User: The target is thioredoxin from an archaeon, perhaps only one domain of it. Thioredoxins are small proteins that reduce disulfide bonds in other proteins. The binder is a nanobody of 117 residues, and both chains are numbered sequentially.
Target sequence: MEITDRTFEQEVLQSDVPVFVDFWASWCLPCKVIEEILGELEEEFDGQVKICKMNVDRNRFTAQQYDIFGLPTYIIFRNGSPIFRDMAAKSKKEFREIIEKYCL
Starting nanobody: QVQLVESGGGLVQAGGSLRLSCAASGIIASMTIMAWYRQDPGKQRALVARIYIGGGTTYDDSVKGRFTISRDNAKNTVHLQMNSLKPEDTAVYYCNAVVFSELKIYWGQGTQVTVSS
Which part of the target does it face, and with which residues?

Model: The site is mostly helical: Asp5, Arg6, Phe8, Glu9 and Leu13 on one stretch, Phe61, Thr62, Gln64, Gln65 and Tyr66 on another. Beside them lie Asp67, Asn79, Gly80, Ser81 and Pro82. It is a greasy patch centred on Phe61, with polar and charged residues around it.

In the nanobody, CDR3 covers the patch. Phe100 reaches Phe8, Glu9, Leu13, Phe61, Thr62 and Gln65; Leu103 sits against Asp5, Arg6 and Phe61; Val98 touches Phe61 and Gln65, and Ile105 touches Phe61. From CDR2, Tyr52 lies on Tyr66, Ser81 and Pro82, Ile53 meets Leu13, and the backbones of Gly54 and Gly56 hydrogen-bond to Asn79 and Ser81. All of this, structures and outcomes alike, is computed rather than measured, and real binding may differ.

User: Take L103T/I105F first. Both positions touch Phe61 of the target. How does that mutant do?

Model: It is predicted to bind far worse, so the starting design remains the current lead. Leu103 and Ile105 both had nonpolar contact with Phe61, and the model no longer places either new residue with confidence. Threonine is smaller and more polar than leucine, which may weaken the grip at 103, but the pair can't be separated.

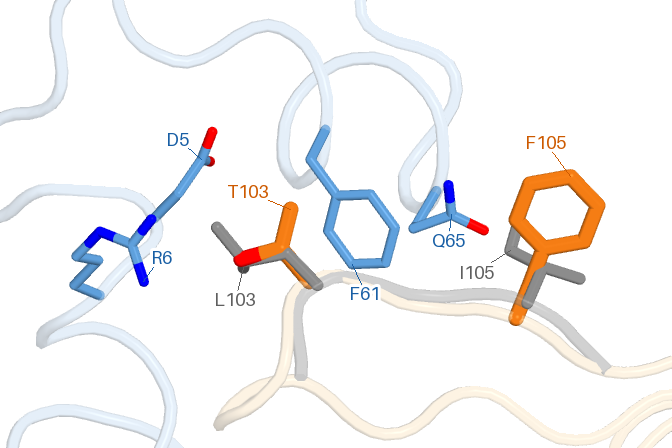
L103T/I105F laid onto the earlier design's pose, near target residues Asp5, Arg6, Phe61 and Gln65, with the old side chains gray, the new ones orange and the target blue. Each close-up shows one of several predicted models, with close polar atoms joined by dashes; the discussion ignores those that don't recur across predictions.

User: Next is G55D/V98H, on the same lead. Gly55 only grazes Ser81, while Val98 sits on Phe61 and Gln65.

Model: This mutant comes out far behind in the prediction, and the lead stands. Neither Asp55 nor His98 gets a reliable placement. Histidine is more polar than valine, so it probably suits Phe61 less well, though Asp55 may share the blame.

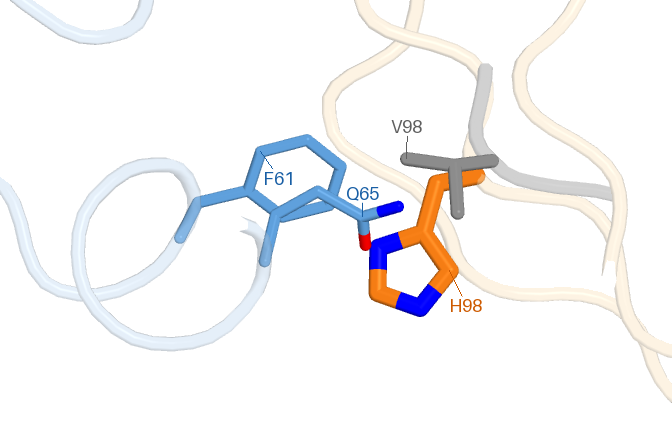
V98H beside target residues Phe61 and Gln65.

User: What about Y52H/V99Y? Tyr52 covers Tyr66, Ser81 and Pro82, and Val99 lightly touches Phe61.

Model: It is predicted to bind more weakly, and is not carried forward. His52 keeps all three of Tyr52's contacts, but Tyr99 has no steady contact with the target, and the backbone hydrogen bond from Gly54 to Asn79 disappears. That lost bond may account for part of the drop; which mutation costs it is unclear.

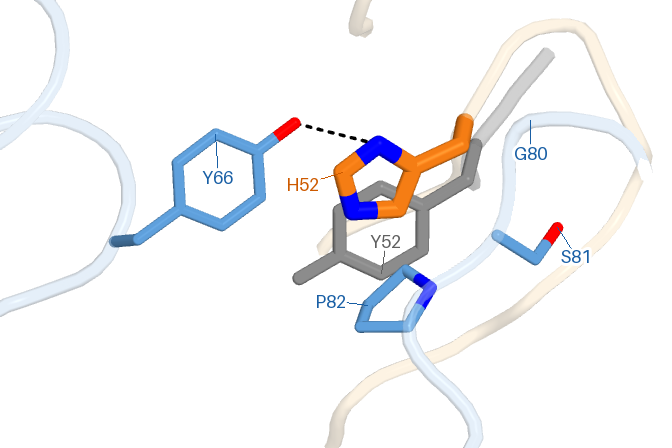
Y52H beside target residues Tyr66, Gly80, Ser81 and Pro82.

User: Then Y52F/G54L: phenylalanine keeps the ring at 52, and leucine puts a side chain where glycine had none.

Model: The prediction puts it far behind the lead, which stays as it was. Confidence in the pose is lost at both positions, including the Gly54 backbone bond to Asn79. Phe52 differs from tyrosine only by the missing hydroxyl, so that group may matter, but Leu54 could equally be responsible.

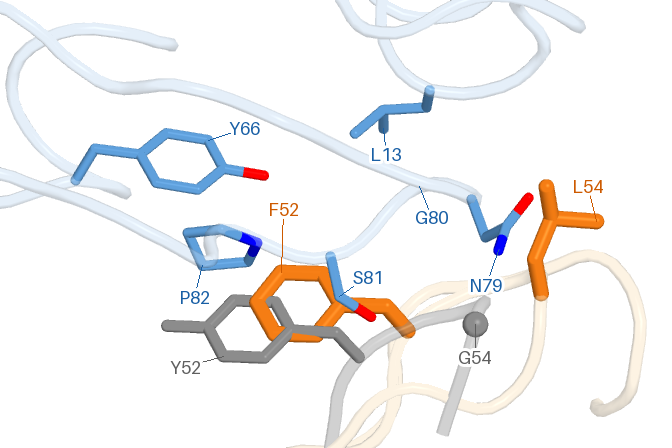
Y52F/G54L near target residues Leu13, Tyr66, Asn79, Gly80, Ser81 and Pro82.

User: Now G56A/L103I. Gly56 gives a backbone hydrogen bond to Ser81, and Leu103 lies on Asp5, Arg6 and Phe61.

Model: It is predicted to bind about as well as the lead, so nothing changes. Ile103 keeps every contact of Leu103, as expected from a side chain of equal size and similar greasiness. Elsewhere there is a trade: Ala56 now rests on Pro82 rather than bonding to Ser81, Arg50 gains a hydrogen bond to the backbone of Gln65, and Tyr52's contact with Ser81 and Gly54's bond to Asn79 are lost.

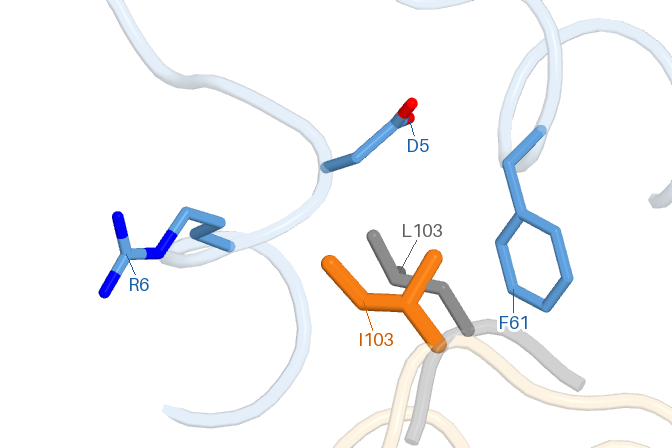
L103I beside target residues Asp5, Arg6 and Phe61.

User: And a much larger side chain there, in L103W/K104I? Lys104 only grazes Phe61.

Model: This mutant is predicted to bind far worse, and the lead is kept. The model can't settle where Trp103 or Ile104 goes. Tryptophan may be too bulky for a spot that leucine and isoleucine both fill, but Ile104 also removes a positive charge, so the cause stays open.

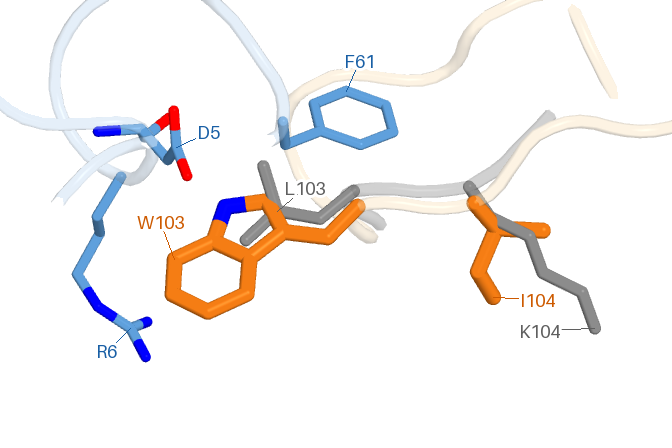
L103W/K104I near target residues Asp5, Arg6 and Phe61.

User: G54N/K104E puts a polar side chain at 54 and reverses the charge at 104. What happens?

Model: It falls far behind in the prediction, leaving the lead unchanged. Asn54 and Glu104 both lack a trustworthy position, and Gly54's backbone bond to Asn79 is no longer supported. The contacts don't show which mutation does the harm.

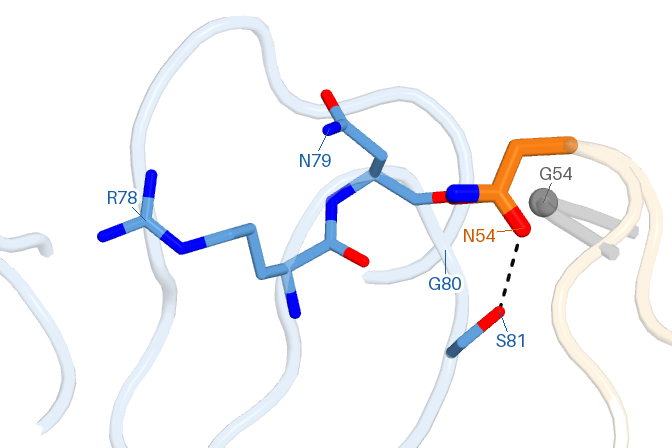
G54N near target residues Arg78, Asn79, Gly80 and Ser81.

User: Let me ask about I33V/Y52K. Ile33 lightly touches Tyr66, next to Tyr52's own contact.

Model: The mutant is predicted to bind much more weakly, and the lead holds. Neither residue is placed with any certainty. Lysine swaps tyrosine's aromatic ring for a flexible charged chain, a likely poor match for Tyr66 and Pro82. Trimming Ile33 to valine is a milder change, but it isn't tested alone.

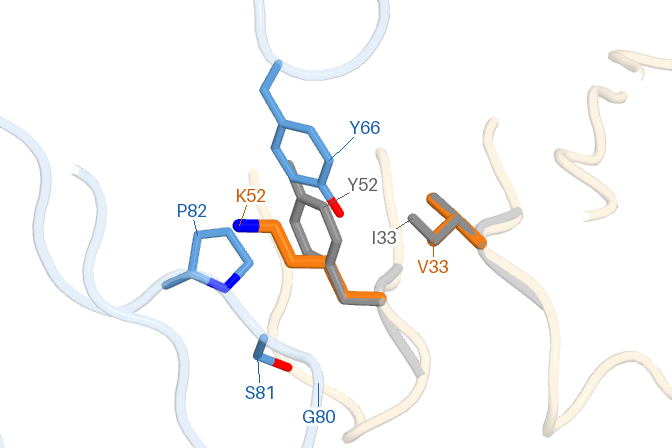
I33V/Y52K laid onto the earlier design's pose, near target residues Tyr66, Gly80, Ser81 and Pro82.

User: Next, I53L/I105T. Ile53 rests on Leu13 and Ile105 on Phe61.

Model: It is predicted to bind better and becomes the current lead, so Leu53 and Thr105 are carried forward. Thr105 still sits on Phe61, whereas Leu53 gives up Leu13 and only brushes Gly80. Those contacts don't explain the gain, and neither mutation can claim it. They do suggest that 105 needn't be greasy.

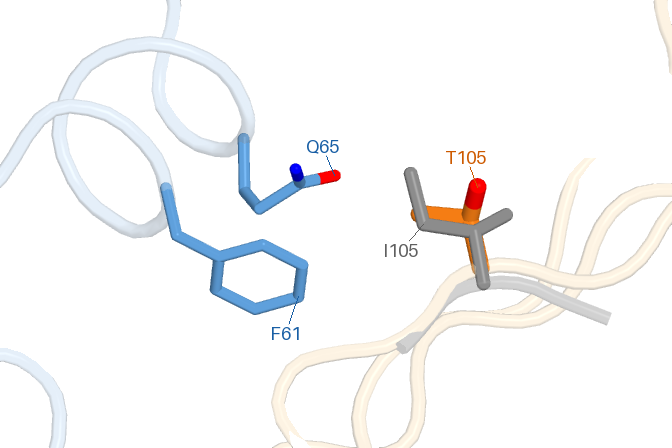
I105T beside target residues Phe61 and Gln65.

User: On that new lead, how does Y52I/V98H fare?

Model: Far worse, by the prediction, so the lead with Leu53 and Thr105 remains. The contacts of Tyr52 with Tyr66, Ser81 and Pro82, and of Val98 with Phe61 and Gln65, all lose a confident pose. Isoleucine lacks tyrosine's ring and hydroxyl, and histidine is again the more polar choice against Phe61; either could contribute.

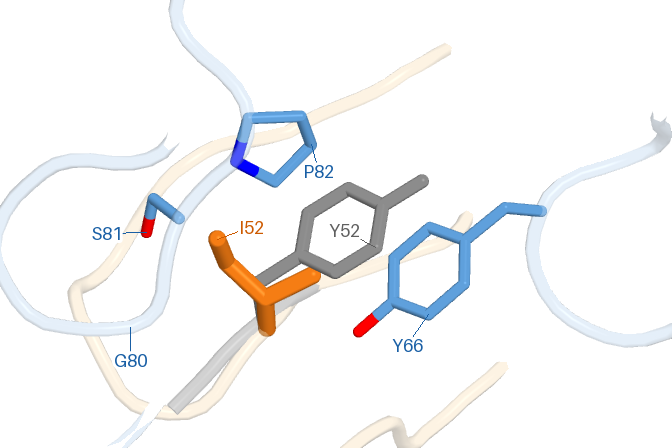
Y52I laid onto the earlier design's pose, near target residues Tyr66, Gly80, Ser81 and Pro82.

User: What does G54D/K104W do? In this lead, Gly54's backbone hydrogen-bonds to Ser81.

Model: It comes out far behind in the prediction and is dropped. Asp54 and Trp104 are both left without a dependable placement, and so is the bond to Ser81. Trp104 loses lysine's positive charge, as Ile104 and Glu104 did, but the lysine has no charged partner among its contacts, so that is only a possible thread.

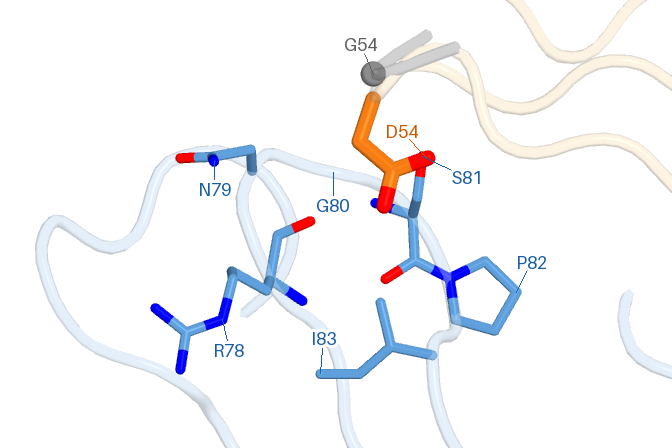
G54D laid onto the earlier design's pose, near target residues Arg78, Asn79, Gly80, Ser81, Pro82 and Ile83.

User: Consider T32N/T105D: Thr32 sits on Leu13, and Thr105 on Phe61.

Model: This one is predicted to bind more tightly and is the new current lead, adding Asn32 and Asp105. Asn32 keeps Leu13 and gains a hydrogen bond to Glu9, which may help. Asp105 retreats to a light touch on Phe61. The two arrive together, so the gain can't be assigned to Asn32 alone.

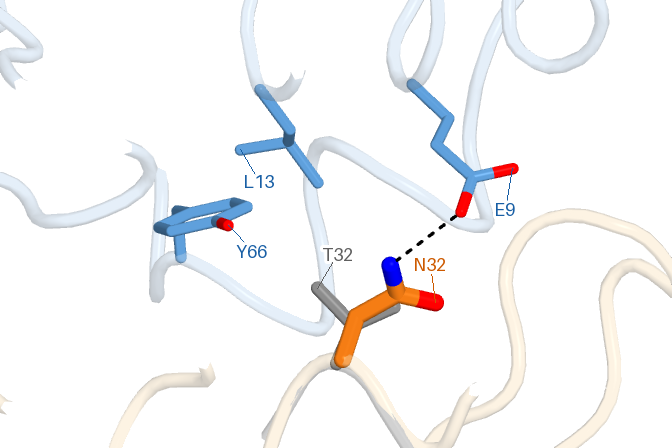
T32N near target residues Glu9, Leu13 and Tyr66.

User: R50I/L103M is next. Arg50 now forms a salt bridge with Asp67.

Model: It is predicted to bind far worse, and the lead is unchanged. Ile50 carries no charge, so the salt bridge goes and no steady contact replaces it, a likely cost. Met103 keeps Asp5 and Phe61 but loses Arg6, and Phe100 loses Glu9. How much each mutation contributes is unknown.

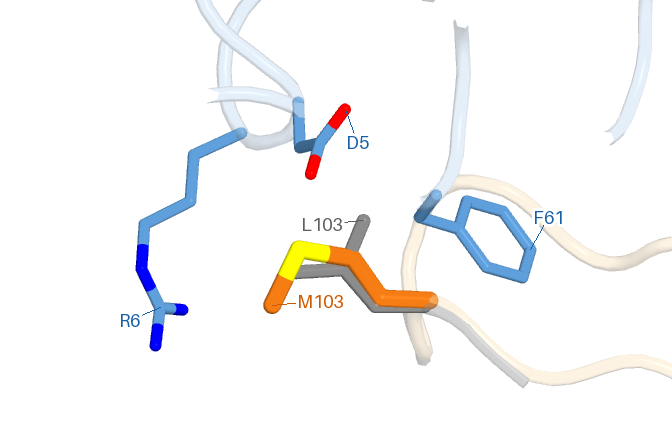
L103M beside target residues Asp5, Arg6 and Phe61.

User: And R50F/F100T, which trades the charge at 50 for a ring and removes the ring at 100?

Model: The mutant trails the lead by a wide margin in the prediction and is not kept. Phe100 now also reaches Tyr66 in the lead, giving it the broadest set of contacts in the interface. Threonine is too small to cover that much, and Phe50 can't form a salt bridge with Asp67. Both losses probably hurt, though neither is isolated.

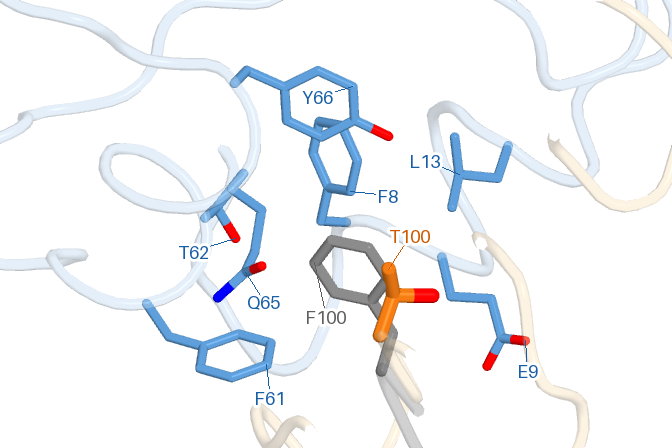
F100T laid onto the earlier design's pose, near target residues Phe8, Glu9, Leu13, Phe61, Thr62, Gln65 and Tyr66.

User: R50E/G54Y reverses the charge facing Asp67 and puts a large ring at 54, where glycine lightly touches Asn79 and Ser81.

Model: It is predicted to bind much more weakly, so the lead stays. Neither position keeps a confident pose. Glu50 would face Asp67 with like charge, a plausible reason for trouble, while the part played by Tyr54 can't be read from the contacts.

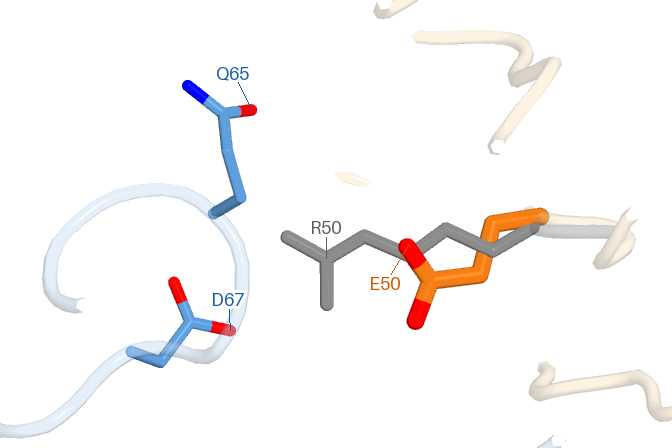
R50E laid onto the earlier design's pose, near target residues Gln65 and Asp67.

User: How about I33L/K104G, a same-size swap on Tyr66 plus the loss of the lysine side chain?

Model: It is predicted to bind worse, and the lead is retained. Leu33 still rests on Tyr66, and Gly104 still grazes Phe61. The one listed loss is Phe100's contact with Glu9, which hardly explains the result by itself.

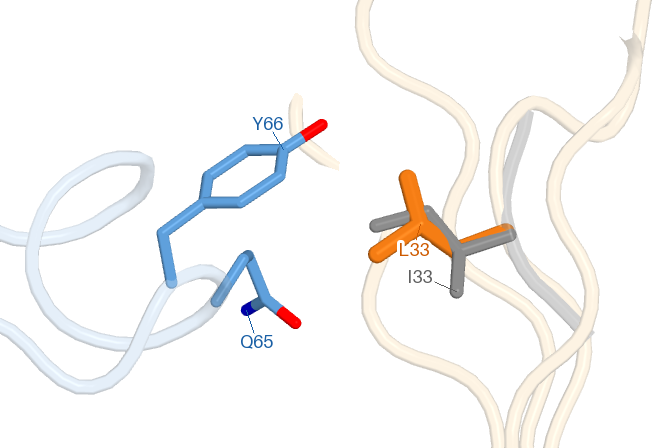
I33L near target residues Gln65 and Tyr66.

User: M31I/G54H changes a residue with no steady target contact, and puts histidine at 54.

Model: This mutant comes out ahead in the prediction and becomes the current lead, with Ile31 and His54 carried forward. Ile31 still has no steady contact, and His54 touches only Asn79, lightly. Arg50 gains a hydrogen bond to the backbone of Gln65, while Gly56's backbone bond to Ser81 is lost. The new bond may help, but the source of the gain is unresolved. It does show that a side chain at 54 isn't ruled out by size alone.

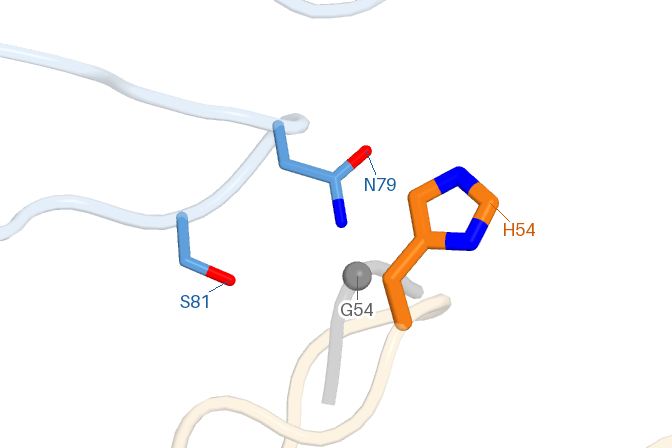
G54H beside target residues Asn79 and Ser81.

User: With F100Y/S101L, tyrosine adds a hydroxyl to the central ring, and Ser101 lightly touches Glu9.

Model: It is predicted to bind far worse, so the lead holds. Tyr100 keeps most of Phe100's contacts and even gains a hydrogen bond to Thr62, but drops Gln65 and Tyr66. The hydroxyl may sit poorly among greasy neighbours. Leu101 still only grazes Glu9, and its share is unknown.

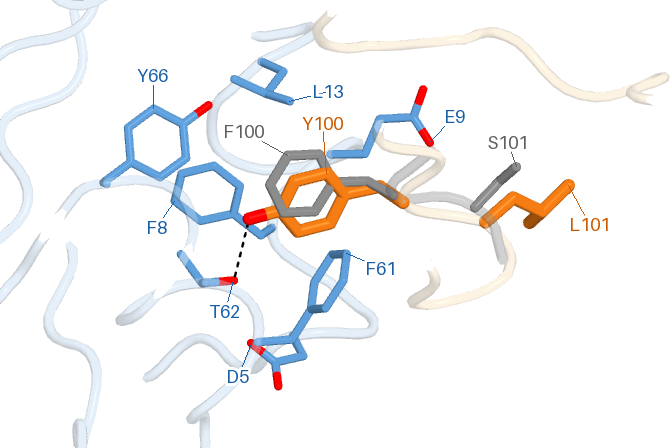
F100Y/S101L near target residues Asp5, Phe8, Glu9, Leu13, Phe61, Thr62 and Tyr66.

User: And V98I/D105R, a slightly larger greasy residue with a charge reversal?

Model: The prediction places it far behind the lead, although its local contacts look good. Ile98 keeps Phe61 and Gln65, and Arg105 sits on both and hydrogen-bonds to Gln65. Elsewhere, Arg50's salt bridge with Asp67, Tyr52's contact with Ser81 and Phe100's with Glu9 are lost. Those losses may outweigh the gain, whichever mutation causes them.

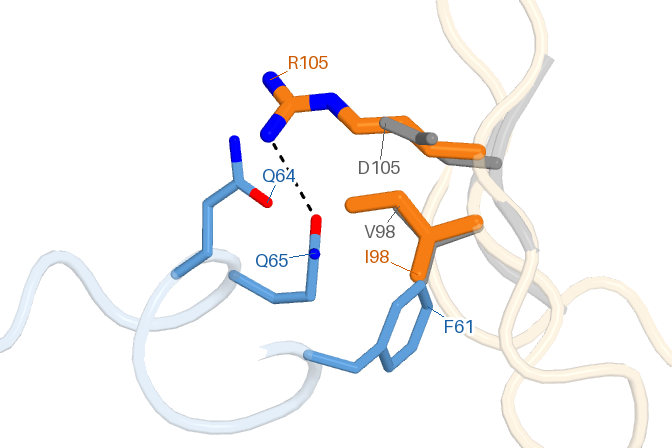
V98I/D105R near target residues Phe61, Gln64 and Gln65.

User: So which design ends up best, and how does it compare with the start?

Model: The M31I/G54H mutant remains the lead. Against the start it carries M31I/T32N/I53L/G54H/I105D, and it is predicted to bind far better, with a confident modelled interface.
Final sequence: QVQLVESGGGLVQAGGSLRLSCAASGIIASINIMAWYRQDPGKQRALVARIYLHGGTTYDDSVKGRFTISRDNAKNTVHLQMNSLKPEDTAVYYCNAVVFSELKDYWGQGTQVTVSS

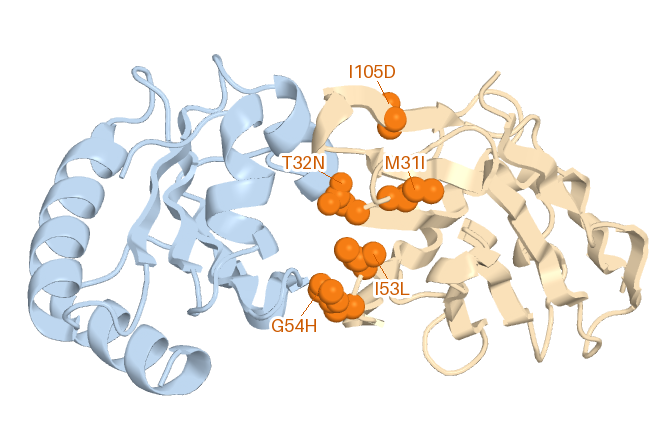
The whole final complex, with the target pale blue, the nanobody pale orange and the side chains that differ from the start as orange spheres.

User: What does this target want from a binder, then?

Model: The predictions favor a greasy core on Phe61 with polar anchors around it. Phenylalanine at 100 is the centrepiece; threonine and tyrosine there both came with large losses. Position 98 favors valine, and histidine failed in two different pairings. Position 103 favors a mid-sized branched aliphatic: leucine and isoleucine serve about equally, while threonine, tryptophan and methionine all sat in much weaker mutants.

Around that core, 50 favors arginine, which can pair with Asp67 and bond to Gln65; uncharged or acidic replacements are best avoided. Tyrosine is the safest choice at 52, since histidine, phenylalanine, lysine and isoleucine all accompanied losses. Asparagine at 32 can reach Glu9 while keeping Leu13. At 105, threonine and then aspartate came with gains, phenylalanine and arginine with large losses.

Lysine at 104 is best left alone, despite its slight contact. Position 54 is harder to read: histidine came with a gain, but leucine, asparagine, aspartate and tyrosine with large losses. Nearly every lesson comes from paired mutations, so these are preferences to test one at a time.